Redesigning a nanobody against a DUF493 domain-containing protein

The surface this nanobody covers on the DUF493 domain-containing protein of an unclassified Sulfurospirillum is built around a set of beta strands, bordered by helical residues, a loop and the N-terminal tail. It mixes aromatic and aliphatic side chains with polar and charged ones. Every structure and binding outcome described here was computed, not measured.

Target sequence: MAISQELKLDYPCRWQYKAIVESGVDVHSLVVAILDEREFSLRPSKNSAQGKYESHTITVLVHSDDDRKTIFETLKKEEKIKFVL

Starting nanobody: QVQLQESGGGLVQAGGSLRLSCAASGSIFRSNDMGWYRQAPGKEREFVAAISRDGIALYADSVKGRFTISRDNAKNTVYLQMNSLKPEDTAVYYCAVITAGYRGSPYWGQGTQVTVSS

Residues are numbered sequentially along each chain, not by an antibody scheme. In the starting model, the binder's CDR1 and CDR2 loops gathered around target Phe83, while CDR3 reached Trp15, Lys18, Arg68 and Leu85. Each step changed the best binder so far, called the incumbent.

1. For T99S, the predicted outcome was essentially no change in affinity. This CDR3 position only grazed target Phe72, whether or not it had threonine's methyl group. Binder contacts with target Asn47 and Ala49 fell away at no evident cost, and the starting design remained the incumbent.

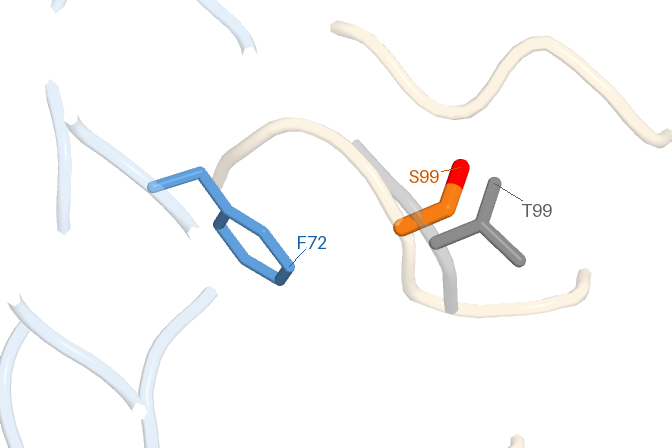
T99S beside target Phe72, with the old side chain in gray, the new one in orange and the target in blue. Only one of the repeated predictions is pictured each time, with dashes for its possible hydrogen bonds; the text counts only contacts that most of the models share.

2. Predicted binding after Y107W was on par with that of the incumbent. Tyr107 in CDR3 had brushed Ile3 and Ser4 of the target's tail. Tryptophan rested more fully against Ser4, and binder Pro106 gained a backbone hydrogen bond to the same residue, but these additions brought no clear advantage and were not carried forward.

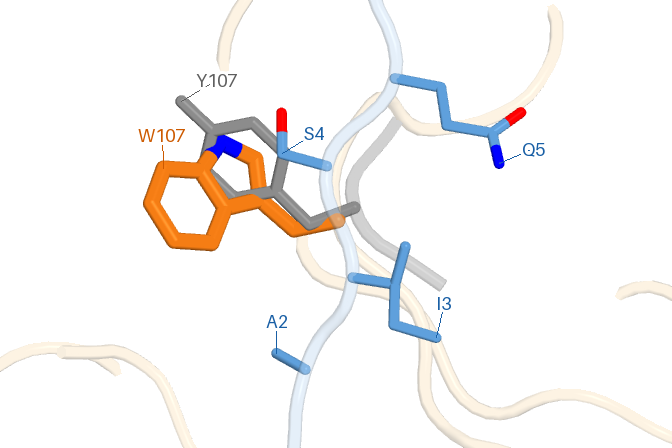
Y107W with target Ala2, Ile3, Ser4 and Gln5.

3. The binder with Y107S was expected to bind about as avidly as the incumbent. Serine retained a light touch on target Ser4. Since both a larger and a smaller residue were tolerated, this side chain probably contributed little. Tyrosine stayed.

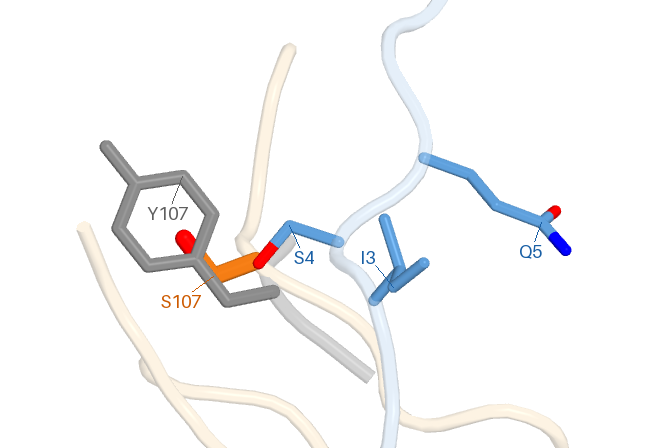
Y107S with target Ile3, Ser4 and Gln5.

4. A50Y sent predicted binding sharply down. Ala50 in CDR2 had nestled against target Phe83 and Leu85, whereas the tyrosine variant could not be placed reliably on the target. An aromatic ring likely did not fit a space suited to a methyl group, and alanine was kept.

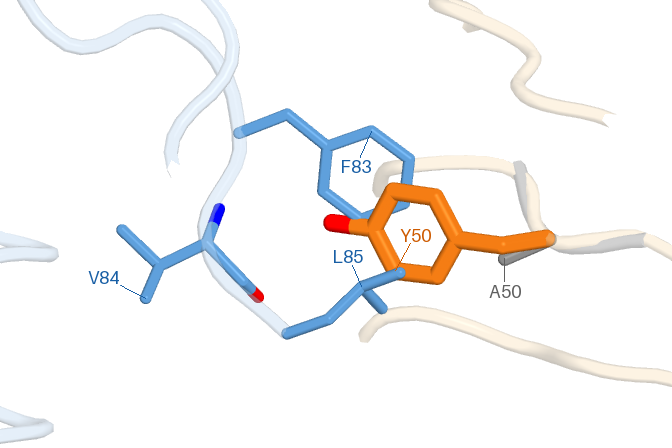
A50Y laid onto the earlier design's pose, with target Phe83, Val84 and Leu85.

5. For R53K, the prediction was no appreciable change in affinity. Neither arginine nor lysine at this CDR2 position made a lasting contact with the target, so exchanging one positive side chain for another had little to act on. The starting design still stood.

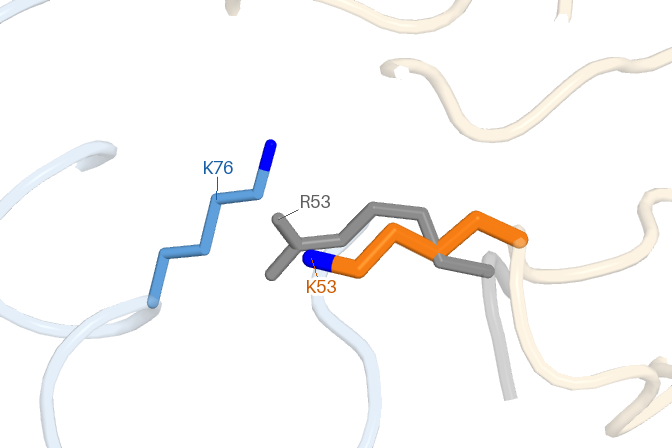
R53K with target Lys76.

6. Modelled binding after L58E/A100G/P106D was better than that of the incumbent. In CDR3, Pro106 had only skimmed target Ser4. Aspartate formed backbone hydrogen bonds with target Gln5 and Glu6, lay against Glu6, bonded to the backbone of Leu7 and made salt bridges with Arg68 and Lys69. Unlike proline, it offers a backbone NH and a negative charge, which plausibly suited the tail and the basic helical residues. Gly100 kept alanine's backbone bond to target Arg68 and added one to Trp15, while binder Tyr102 gained packing against Gln16. In CDR2, Glu58 still met target Ile20 and Leu85 but let go of Asn47, Ser48 and Ala49, and binder Phe47, Tyr59 and Asp61 also lost contacts with that loop. The variant became the incumbent, though no single change could be credited.

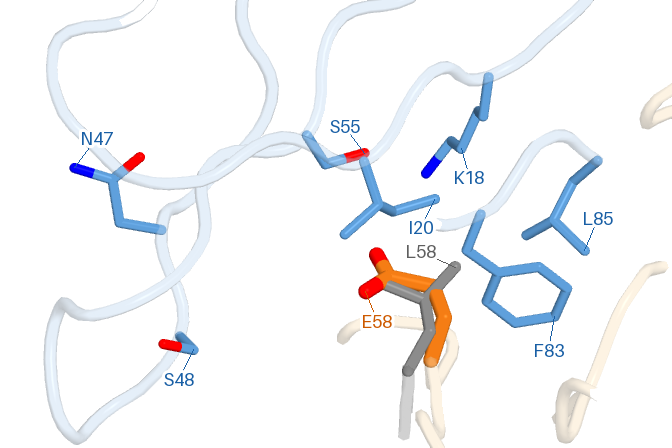
L58E among target Lys18, Ile20, Asn47, Ser48, Ser55, Phe83 and Leu85.

7. With T99G, the binder was predicted to hold the target more avidly than the incumbent did. Glycine, like threonine, hardly reached target Phe72, but elsewhere binder Glu58 gained a hydrogen bond to target Ser55. The local contacts did not explain the gain. As serine had made no difference in the earlier background, glycine's particular backbone freedom may have helped CDR3 settle. The incumbent now carried L58E/T99G/A100G/P106D.

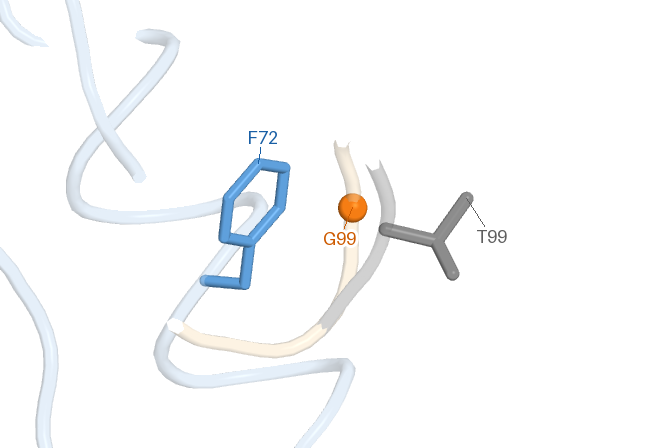
T99G beside target Phe72.

8. D33F/G101R/Y107K put computed binding far below the incumbent's. Asp33 in CDR1 had leaned on target Phe83, Tyr107 on Ser4, and Gly101 in CDR3 had lightly touched Trp15, Gln16, Tyr17, Phe72 and Leu85. The variant had no dependable bound arrangement and was dropped. Arginine may have been too large for glycine's crowded surroundings, but the three effects could not be separated.

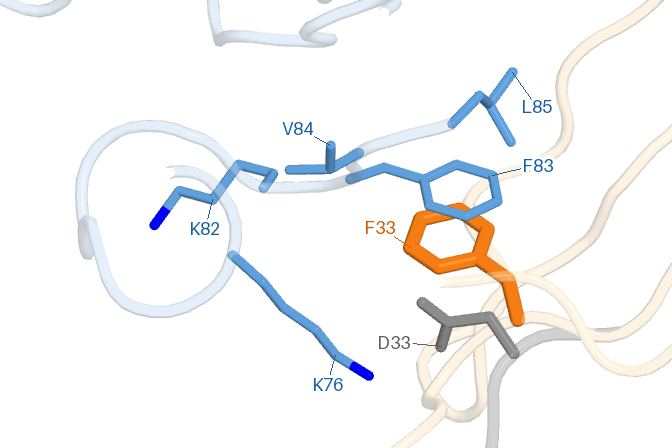
D33F laid onto the earlier design's pose, with target Lys76 and Lys82 through Leu85.

9. For G101A, the predicted outcome was a loss of affinity. In place of glycine's scattered light contacts, alanine pressed against target Trp15. Meanwhile, binder Arg103 lost its own packing on Trp15, and Tyr102 lost its packing on target Gln16 and Tyr17. Even a methyl group seemed enough to displace the neighbouring residues, so glycine was retained.

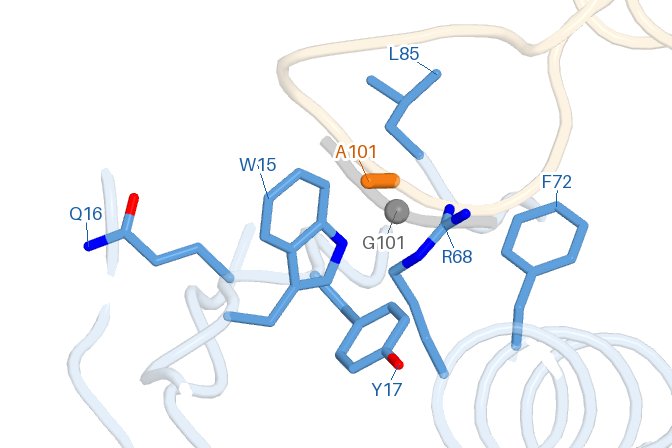
G101A among target Trp15, Gln16, Tyr17, Arg68, Phe72 and Leu85.

10. Predicted binding after G100K/G104D/S105R, all in CDR3, was far worse than that of the incumbent. Lys100 lost glycine's backbone hydrogen bonds to target Trp15 and Arg68, Asp104 gave up faint contacts with Leu7 and Trp15, and Arg105 grazed Leu7 and Lys69 where serine had grazed Gln5 and Leu7. The binder shifted, its Tyr102 leaving target Gln16 and Tyr17 for Lys69. The larger residues together probably kept the loop from lying close, and none was kept.

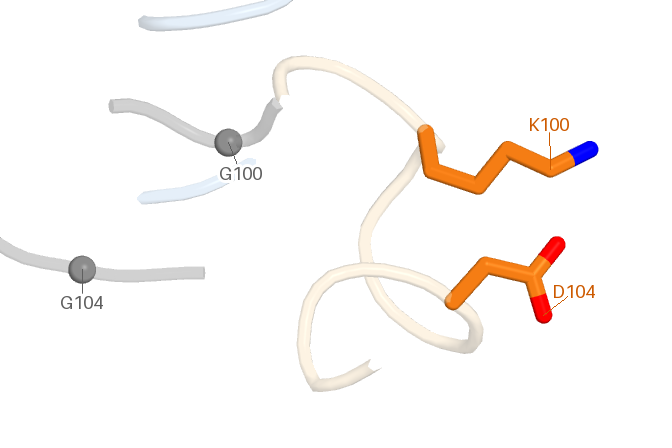
G104D and G100K, with the old binder laid onto the new pose.

11. The binder with G99R/Y102F/R103Y was expected to bind much less avidly than the incumbent. Arg99 added only a glancing contact with target Arg68 to the one with Phe72. Phe102 kept the backbone bond to target Gln16 and added one to Leu85, but of tyrosine's packing against Gln16, Tyr17, Lys18 and Leu85, only that on Lys18 survived. Tyr103 scarcely met Trp15, where arginine had rested. Binder Glu58 also lost its bond to target Ser55, and Asp106 its packing on Glu6. The set was rejected, with no one change identifiable as the cause.

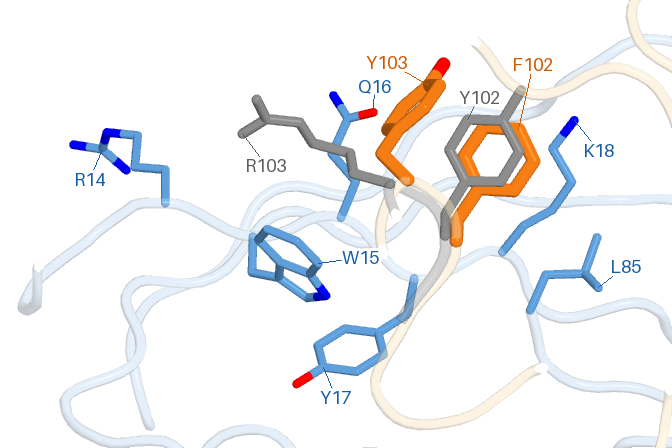
Y102F and R103Y with target Arg14 through Lys18 and Leu85.

12. G100N brought modelled binding down. Asparagine made no persistent target contact, forfeiting the backbone hydrogen bonds to Trp15 and Arg68. Binder Tyr102 also stopped packing against target Gln16 and Tyr17, and Asp106 against Glu6. Alanine had managed the Arg68 bond, whereas lysine and asparagine managed neither, suggesting that only a very small residue let the backbone approach. Gly100 stayed.

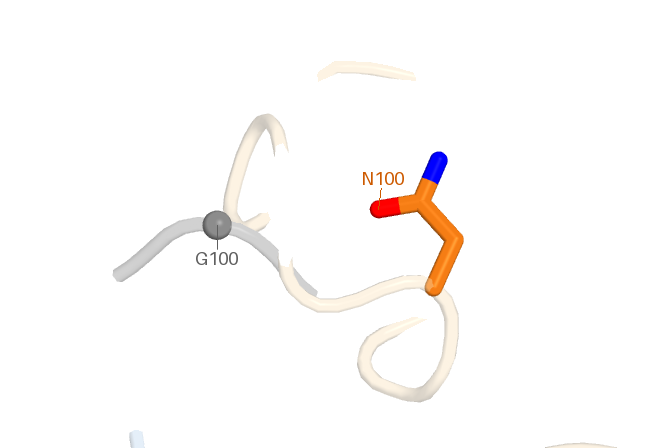
G100N, with the old binder laid onto the new pose.

13. For G101S, the prediction was a large loss of affinity. Serine, like alanine, bore on target Trp15, which glycine had merely brushed. Hydrogen bonds disappeared from binder Glu58, Gly100 and Tyr102 to target Ser55, Arg68 and Gln16, respectively. The change was discarded, and it strengthened the inference that position 101 had no room for a side chain.

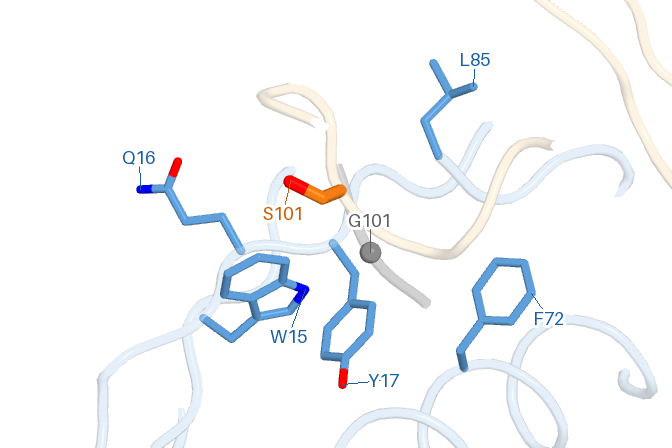
G101S among target Trp15, Gln16, Tyr17, Phe72 and Leu85.

14. Computed binding after E58Q was level with that of the incumbent. Glutamine lost the hydrogen bond to target Ser55 but lay against Ile20 and Phe83 as well as Leu85. The extra packing may have offset the missing bond, and a negative charge appeared dispensable here in this background. Glu58 remained.

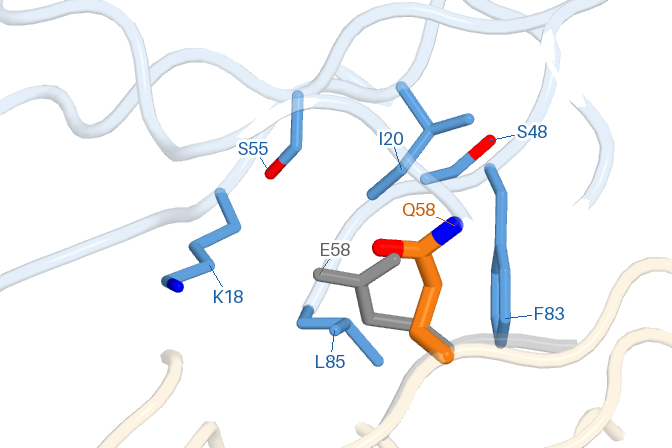
E58Q among target Lys18, Ile20, Ser48, Ser55, Phe83 and Leu85.

15. With D54G/A57T/G99T, the binder was predicted to bind less avidly than the incumbent. In CDR2, position 54 had no stable target contact before or after, and Thr57 gained just a slight touch on target Phe83. Thr99 skimmed Phe72 as glycine had. These contacts did not account for the decline. It was consistent with undoing step 7, although the CDR2 changes may have contributed, and the incumbent held.

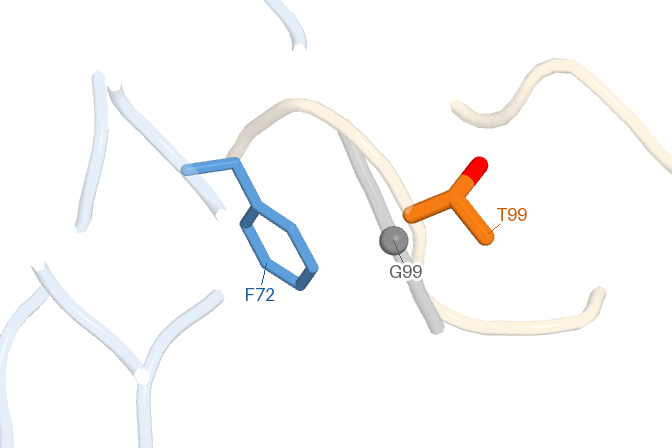
G99T beside target Phe72.

16. Y102R lowered predicted binding. Arginine preserved the backbone hydrogen bond with target Gln16 and still lay along Lys18, but lost tyrosine's packing on Gln16, Tyr17 and Leu85. It also placed a positive charge near that of Lys18, a likely source of repulsion. Elsewhere, binder Leu4 gained a backbone bond with target Ala2, and Glu58 lost its bond to Ser55. The change was not adopted.

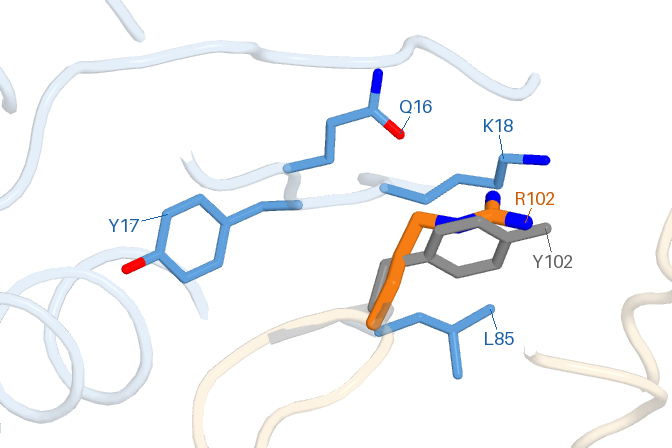
Y102R with target Gln16, Tyr17, Lys18 and Leu85.

17. For Y102I, the predicted outcome was a gain of affinity. Isoleucine kept the backbone bond with target Gln16 and the packing on Gln16, Tyr17 and Lys18, giving up Leu85. Binder Asp33 gained a salt bridge with target Lys76 and Glu58 settled against Lys18, while Asp106 lost its Glu6 packing and Arg68 salt bridge. An uncharged, beta-branched residue favors an extended backbone and may have suited this strand, along which phenylalanine and arginine had both lost packing. This variant became the incumbent.

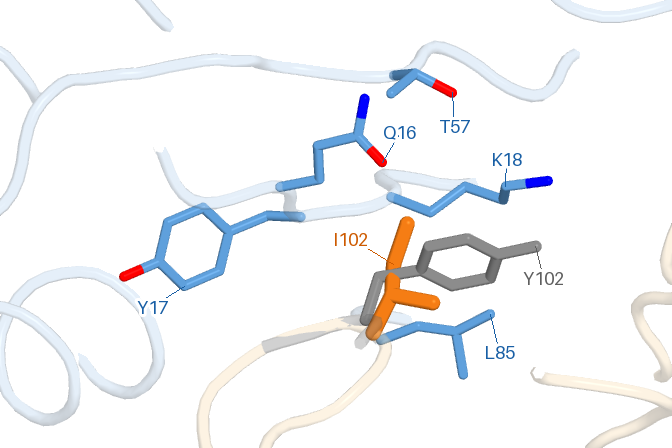
Y102I with target Gln16, Tyr17, Lys18, Thr57 and Leu85.

The best design overall carried L58E/T99G/A100G/Y102I/P106D. Its predicted binding was far better than that of the starting nanobody, and its interface was modelled with moderate confidence.

Final nanobody: QVQLQESGGGLVQAGGSLRLSCAASGSIFRSNDMGWYRQAPGKEREFVAAISRDGIAEYADSVKGRFTISRDNAKNTVYLQMNSLKPEDTAVYYCAVIGGGIRGSDYWGQGTQVTVSS

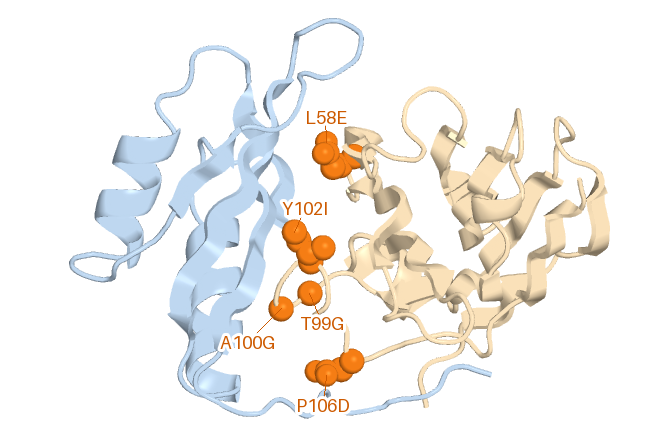
The whole final complex, with the target in pale blue, the binder in pale orange and the side chains that differ from the start as orange spheres.

Against this target, the predictions favor a CDR3 whose backbone lies close to the strand from Trp15 to Lys18. That means glycine at binder positions 99, 100 and 101, followed by an uncharged residue at 102 that packs along the strand, with isoleucine the best of those tried. Binder Arg103 covers target Trp15. Aspartate at 106 links the target's tail to Lys69, although it was never tested alone, and framework Trp108 pairs with the backbone of target Ile3.

Around target Phe83 and Leu85, the models favor close packing from binder Phe47, Ser52, Ile56, Ile98 and a small residue at 50. Asp33 adds a salt bridge to target Lys76, and glutamate or glutamine suits position 58, with the final glutamate reaching Lys18 and Ser55. Binder positions 53 and 107 tolerated the single changes tried. The predictions argue against a bulky ring at 50, a residue as large as asparagine at 100, any side chain at 101, and a positive charge at 102 beside target Lys18.